# Single mutations in a minibinder against a Deinococcus ArsR-type protein

The target was an HTH arsR-type domain-containing protein from Deinococcus: MDFDLAAEVFKALGDPHRLKALHFLATATPDCCQGPDGVCACDLITHLELAQPTVSHHMRVLTQAHLVTATKRGRWTHYTLSTSGLQHVQQLLGAWQTQGTSLPSCSTQPPAVPQPRSPAQGALP

The starting design was an 89-residue minibinder: GMSAEEEAEENARLDAQSLAEDRQSRRNIAELNRFKTRWEAMLAAAIAAGESQDMIDMVRMWLDVTIFLIDLEYKLIEQRRLAREARSQ

Computed backbone of the complex, before any changes:
Amino acid sequence: MDFDLAAEVFKALGDPHRLKALHFLATATPDCCQGPDGVCACDLITHLELAQPTVSHHMRVLTQAHLVTATKRGRWTHYTLSTSGLQHVQQLLGAWQTQGTSLPSCSTQPPAVPQPRSPAQGALP
Amino acid sequence: GMSAEEEAEENARLDAQSLAEDRQSRRNIAELNRFKTRWEAMLAAAIAAGESQDMIDMVRMWLDVTIFLIDLEYKLIEQRRLAREARSQ
Repeated sequence: MDFDLAAEVFKALGDPHRLKALHFLATATPDCCQGPDGVCACDLITHLELAQPTVSHHMRVLTQAHLVTATKRGRWTHYTLSTSGLQHVQQLLGAWQTQGTSLPSCSTQPPAVPQPRSPAQGALP
Repeated sequence: GMSAEEEAEENARLDAQSLAEDRQSRRNIAELNRFKTRWEAMLAAAIAAGESQDMIDMVRMWLDVTIFLIDLEYKLIEQRRLAREARSQ
């Protein structure tokens, strides 16, 4: 597991404005706010009721976490949800749920005697 | 321009792709609901055991993220449905 990337993803999700932005990207339609390259930053500013530099900061955090894709179209940046990014969050949740119920302890092994391989390690020579 | 026949073929391709993505989203939702059930059980157990507030808050965060992803998948299914409807008009 890439703990650095996982930390960036969960940090990116840990803000209500960024959650609202992701939700807006998932609900935009051609009738309101969805263009060929996604949702314009100008519509995000209006929807989130935040100043443009604040929206730009939030969207940069989401882009760097690979949760959104940014496309510059003229003077405006447009955003779409990253389906691969959402799938990655789902994979992280599955991994944490397995580890979160019983974290591996740091155990000390006896020194230097060859041991039979565990079934999980002995599957392939 | 694109002919009416070429446009119909492109729309059929986009609709097929969209429906395939809906099937994947439904598979994702099924898995996420399993995660949600397990987080709910872990949260209840942590509260009953009197675990620290930090532990309880961490499990609640994972539950909240799971619920959020389920909602997003449903929203994406609806978004794709509306897009297919717009192409048929």

The site was a largely hydrophobic, mostly helical surface with polar edges. From the binder's first helix, N28, E31 and L32 gathered around target Q90, while F35, R38 and W39 met target Q97. The second helix ran from W62, against target W96, to K75, L76 and Q79, around target A26.

All structures and binding outcomes described here came from computational prediction, and none was measured experimentally. Each round made one mutation in the running best and was judged against it. Mutations always refer to the binder.

## 1. Q79F

Predicted affinity fell sharply with Q79F. On the second helix, glutamine had rested against target A26 and hydrogen-bonded to the backbone of target L25, A26 and A28. Phenylalanine has no side-chain group for such bonds, which may explain why the variant could not be placed reliably on the target.

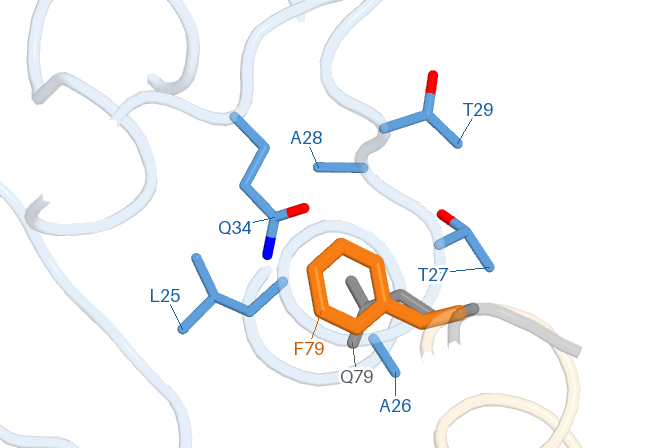
Q79F overlaid on the earlier pose near target L25, A26 and A28, with the old side chain gray, the new one orange and target residues blue. The close-ups each come from a single predicted structure, whose polar contacts are dashed; the text goes by what most predictions agree on, which may be fewer bonds.

## 2. L69M

L69M had a strongly negative predicted effect. Leucine, midway along the second helix, had lain against target V89, whereas the methionine variant had no dependable binding mode. Both residues are hydrophobic, so the branched shape of leucine probably mattered.

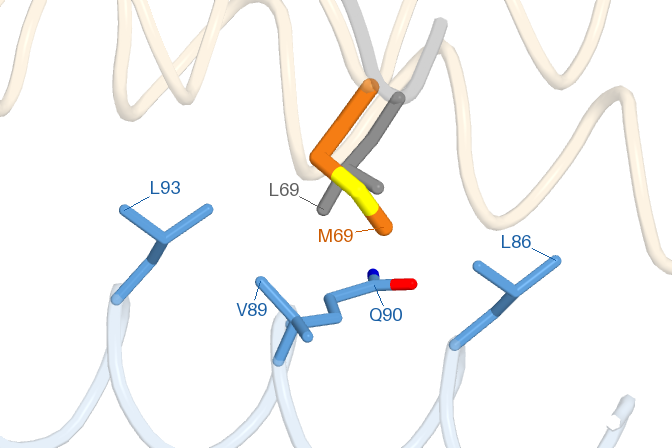
L69M beside target L86, V89, Q90 and L93.

## 3. K75A

With K75A, predicted affinity rose greatly, and the variant became the running best. Lysine had reached from the second helix to target H23, A26 and T27; alanine touched only A26. Elsewhere, binder L72 gained contact with target H23, binder W62 met target L93, and the backbone of binder N28 hydrogen-bonded to target Q90. Removing a long, charged side chain may have let both helices settle more favorably.

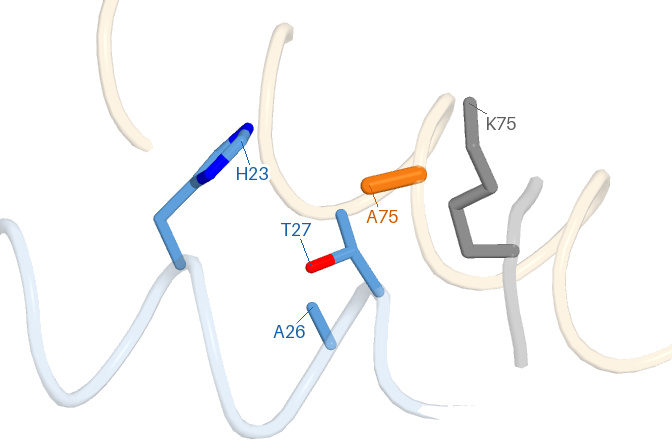
K75A beside target H23, A26 and T27.

## 4. L76F

The predicted effect of L76F was strongly negative. This second-helix leucine had contacted target A26 and the strand residue L81. With phenylalanine the binder's placement became uncertain, suggesting that the space did not suit a larger, rigid ring.

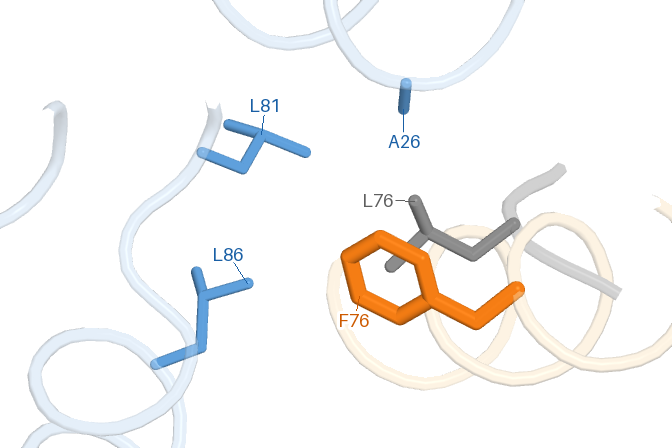
L76F among target A26, L81 and L86.

## 5. Q79H

Q79H lowered predicted affinity steeply. Histidine kept the hydrogen bond to the backbone of target A28 but lost those to target L25 and A26. Binder L72 traded target L22 for A26, while binder A75 and L76 lost target A26 and L81, respectively. The ring apparently could not reproduce the bonding geometry of the glutamine amide.

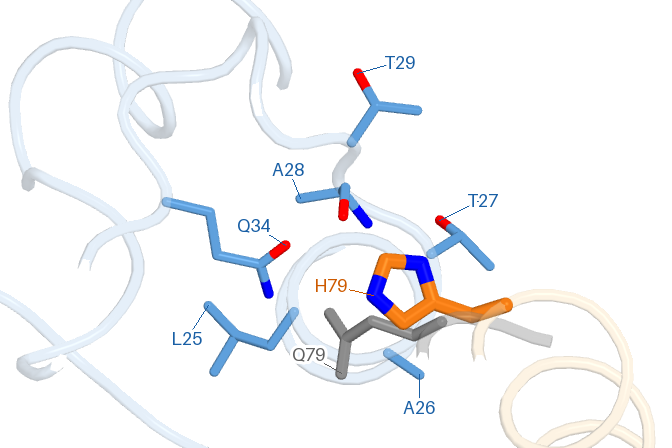
Q79H near target L25, A26 and A28.

## 6. L32Y

A large fall in predicted affinity followed L32Y. Leucine on the first helix had leaned on target Q90, and no convincing complex emerged with tyrosine. Its bulky ring may have been a poor match for a space suited to a medium-sized aliphatic group.

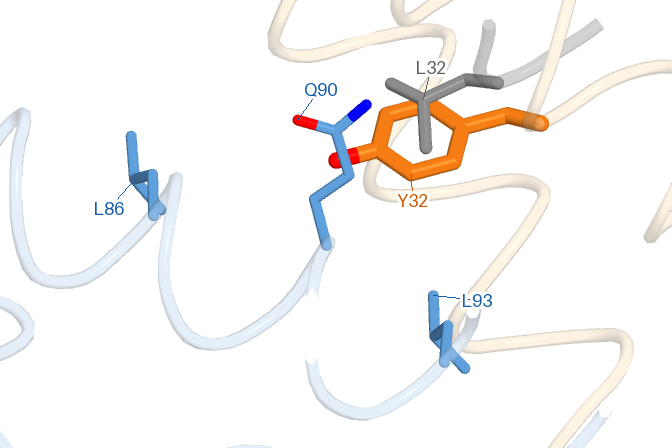
L32Y beside target L86, Q90 and L93.

## 7. N28T

For N28T, the predicted effect was strongly negative. This first-helix asparagine had touched target Q90 and bonded to it through its own backbone. Threonine left the binding mode unresolved. Its branching near the backbone is unfavorable in helices and might have disturbed that arrangement.

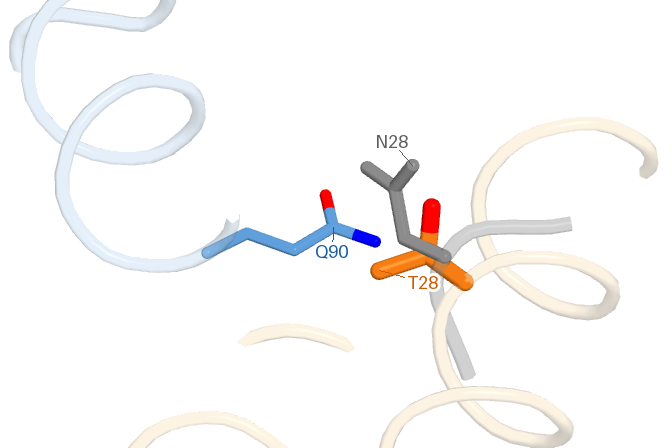
N28T next to target Q90.

## 8. N28M

Predicted affinity dropped far below the running best with N28M. Asparagine's contacts with target Q90 gave way to an uncertain interface. Because methionine is well suited to helices, helix preference alone seemed unable to explain the losses here; the short polar amide may itself have mattered.

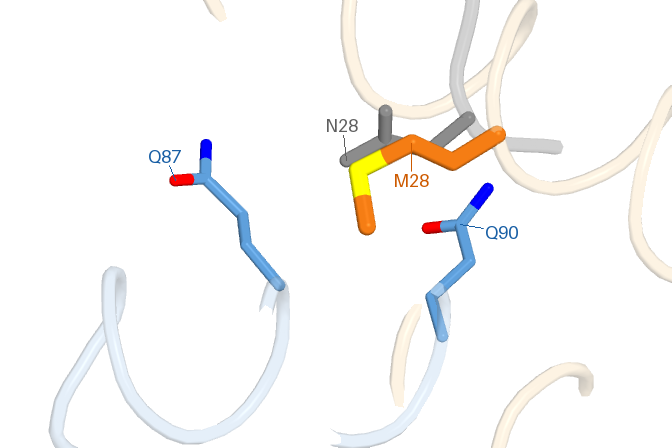
N28M near target Q87 and Q90.

## 9. L72V

L72V produced a large negative predicted effect. In the running best, this second-helix leucine contacted target L22 and H23. Valine is shorter and less favorable in a helix, and either property could account for the lack of a well-defined complex.

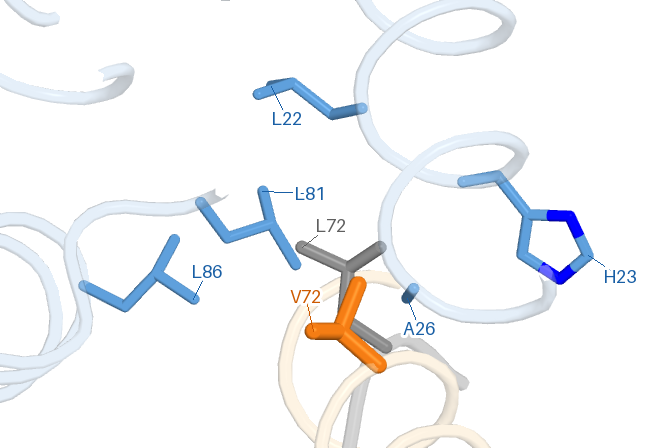
L72V among target L22, H23, A26, L81 and L86.

## 10. L32T

With L32T, predicted affinity fell heavily. Leucine had packed against target Q90, but the threonine variant could not be positioned with confidence. Since both a smaller polar residue and a larger aromatic one fared badly, the position appeared to favor leucine's size and nonpolar character.

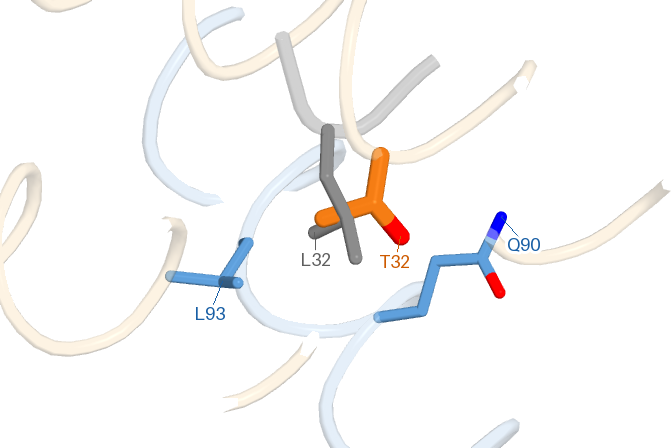
L32T beside target Q90 and L93.

## 11. N28Y

The predicted effect of N28Y was severely negative. No trustworthy arrangement replaced asparagine's contacts with target Q90. Threonine, methionine and tyrosine had all lost, implying a specific preference for asparagine, although a hydrogen bond made through the binder's backbone did not readily explain it.

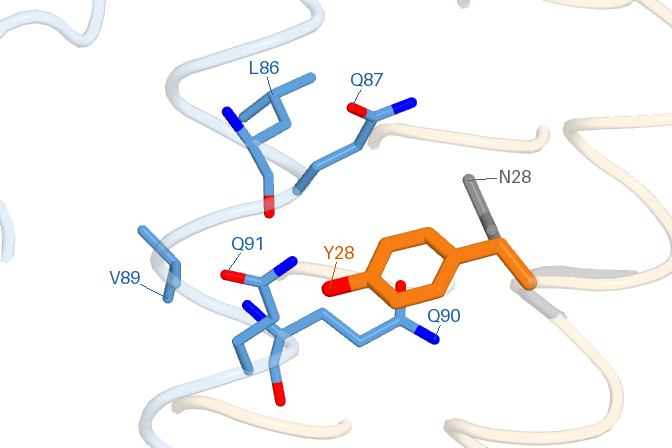
N28Y overlaid on the earlier pose near target Q87, Q90 and Q91.

## 12. W39F

Predicted affinity rose with W39F, which joined K75A in the running best. Tryptophan on the first helix had contacted target Q97. Phenylalanine kept that contact and added target L93, although binder L72 lost touch with target L22. The smaller, wholly nonpolar ring probably fitted more easily against the leucine on the target helix.

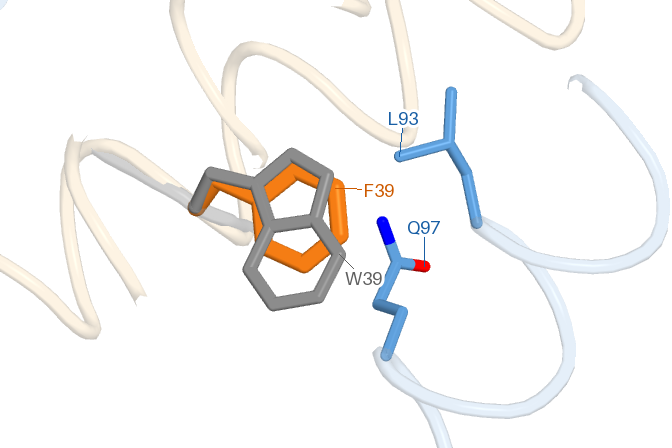
W39F near target L93 and Q97, with the old binder overlaid on the new pose.

## 13. Q79F

Q79F, now made alongside K75A and W39F, sent predicted affinity sharply down. Glutamine had still been bonded to the backbone of target L25, A26 and A28, and phenylalanine again gave no reliable complex. Gains elsewhere evidently did not make those bonds dispensable.

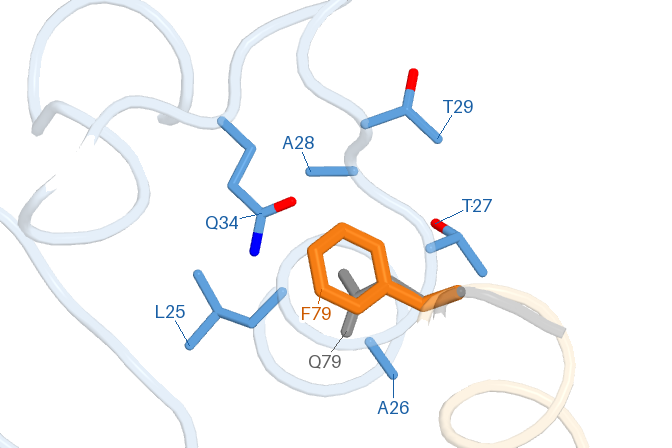
Q79F overlaid on the earlier pose beside target L25, A26 and A28.

## 14. L43I

L43I had a negative predicted effect. Neither leucine nor isoleucine made a persistent target contact from this first-helix position, yet the binder shifted on the target. Direct contacts did not explain the loss, though altered packing within the binder was one possibility.

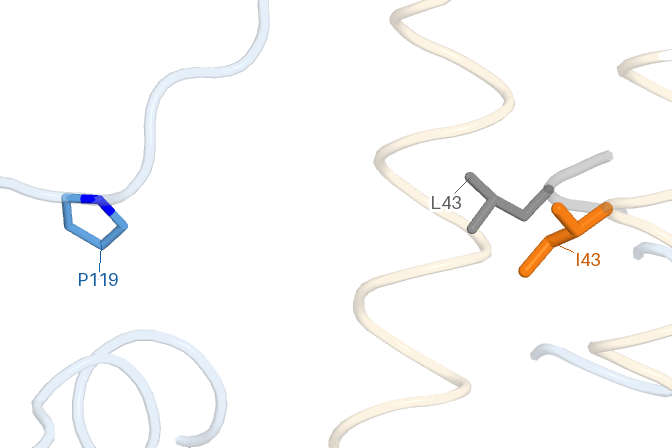
L43I with target P119.

## 15. L69P

Predicted affinity fell steeply with L69P. Leucine had sat against target V89, whereas the proline variant had no clear docking position. Proline lacks the backbone hydrogen needed for helical bonding, so it probably distorted the second helix besides removing leucine's packing surface.

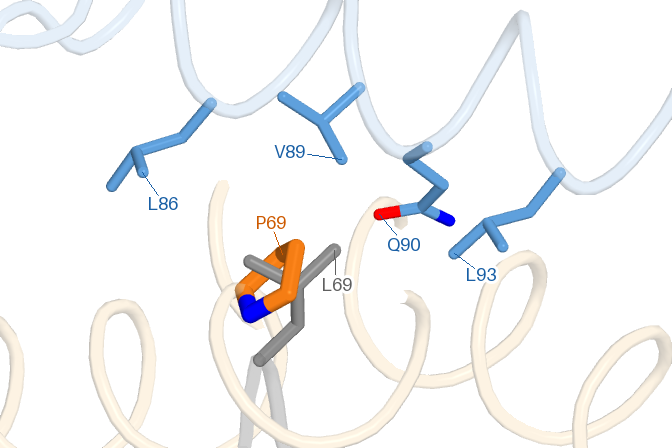
L69P overlaid on the earlier pose near target L86, V89, Q90 and L93.

## 16. W62H

The predicted effect of W62H was positive, and it was carried forward with K75A and W39F. By this stage, the second-helix tryptophan contacted only target W96. Histidine met target F10, L93 and W96, and binder M42 also gained contact with target W96. A smaller ring may have nestled into this aromatic and aliphatic cluster while letting its neighbors approach.

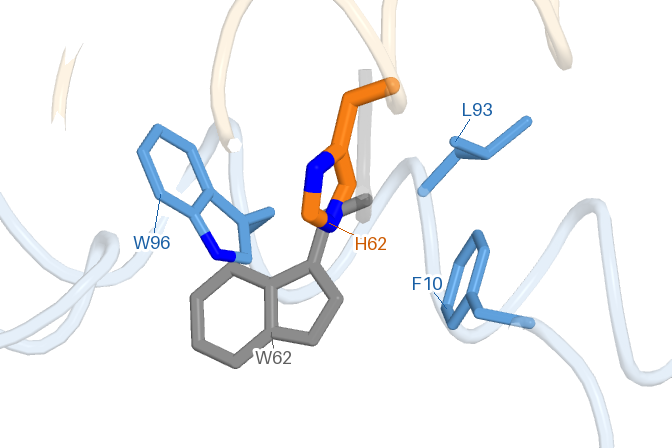
W62H among target F10, L93 and W96.

## 17. Q79G

Q79G caused a large fall in predicted affinity. The bonds to the backbone of target L25, A26 and A28 disappeared, and glycine merely grazed target T29. The binder shifted, and target Q90 lost both its bond to the backbone of binder N28 and its contact with binder L69. Glutamine therefore seemed to help align distant parts of the interface.

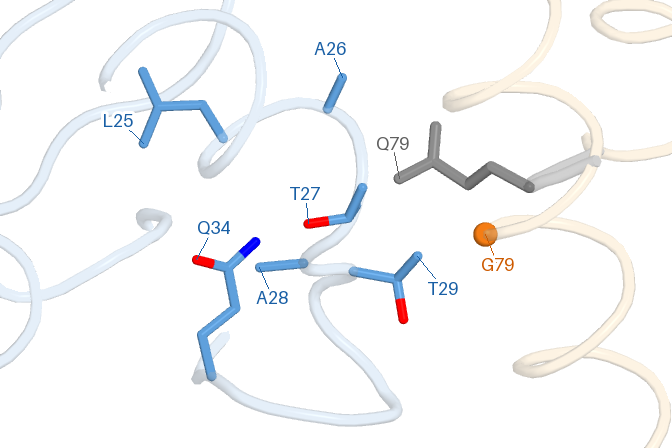
Q79G near target L25, A26, A28 and T29.

## 18. L76E

For L76E, the predicted effect was strongly negative. Leucine had fitted against target A26 and L81, while glutamate left the complex poorly defined. Burying a charge on this nonpolar patch was probably costly. Together with L76F, the result suggested that both shape and hydrophobicity mattered.

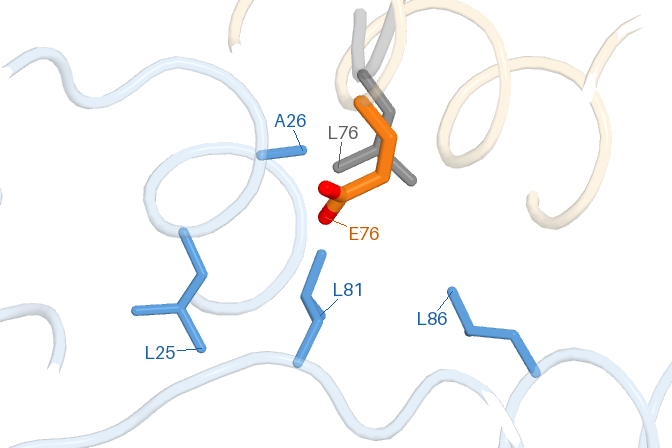
L76E overlaid on the earlier pose near target L25, A26, L81 and L86.

## 19. H62I

With H62I, predicted affinity fell greatly. Isoleucine retained target W96 but lost histidine's contacts with target F10 and L93. Binder M58 also parted from target W96, and binder L69 from target Q90. Given the result with tryptophan, a compact, flat ring appeared more useful here than hydrophobicity alone.

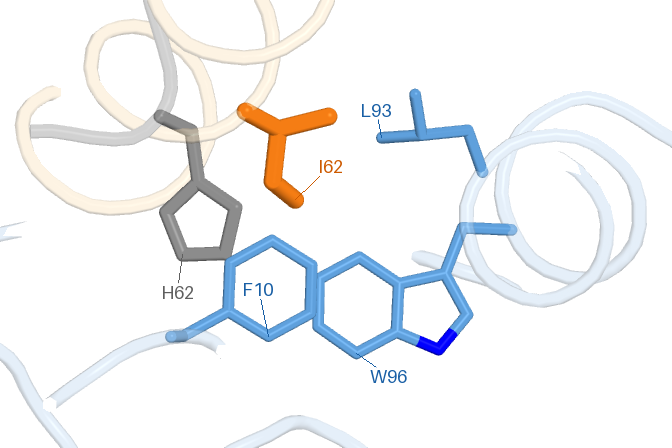
H62I among target F10, L93 and W96.

## The final design and the preferences of the site

The best design overall combined K75A+W39F+W62H, with a confidently modelled interface and a predicted affinity far above that of the start. Its sequence was: GMSAEEEAEENARLDAQSLAEDRQSRRNIAELNRFKTRFEAMLAAAIAAGESQDMIDMVRMHLDVTIFLIDLEYALIEQRRLAREARSQ

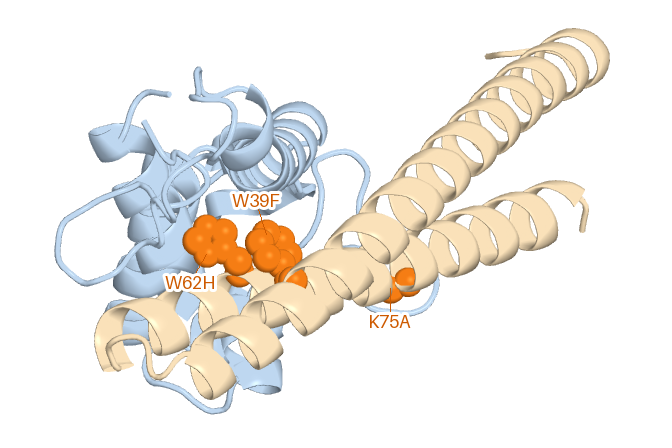
The final complex, with the target pale blue, the binder pale orange and the side chains introduced by K75A+W39F+W62H as orange spheres.

The predictions favored a largely hydrophobic second helix with a polar anchor. Binder Q79 supplied that anchor by bonding to the backbone of target L25, A26 and A28, where a helix gave way to a loop. Leucine was preferred at binder position 69, against target V89 and Q90; at 72, against target H23, A26 and L86; and at 76, against target A26 and L81. Binder V65 and F68 extended this surface over target F10, L13, L19 and L22, but were never varied.

On the first helix, the predictions favored asparagine at 28 and leucine at 32, both against target Q90. Binder E31 also bonded to that glutamine, and binder F35 and R38 engaged target Q97, although their importance went untested.

Every predicted gain came from a smaller side chain: alanine at binder position 75 against target A26, phenylalanine at 39 against target L93, W96 and Q97, and histidine at 62 against target F10, L93 and W96. Smaller was not generally better, however, as L32T, L72V and Q79G showed. The predictions argued against replacing the binder's amides at 28 and 79, placing aromatic bulk at 32 or 76, introducing a negative charge at 76, using isoleucine at 43 or 62, and exchanging L69 for either methionine or proline.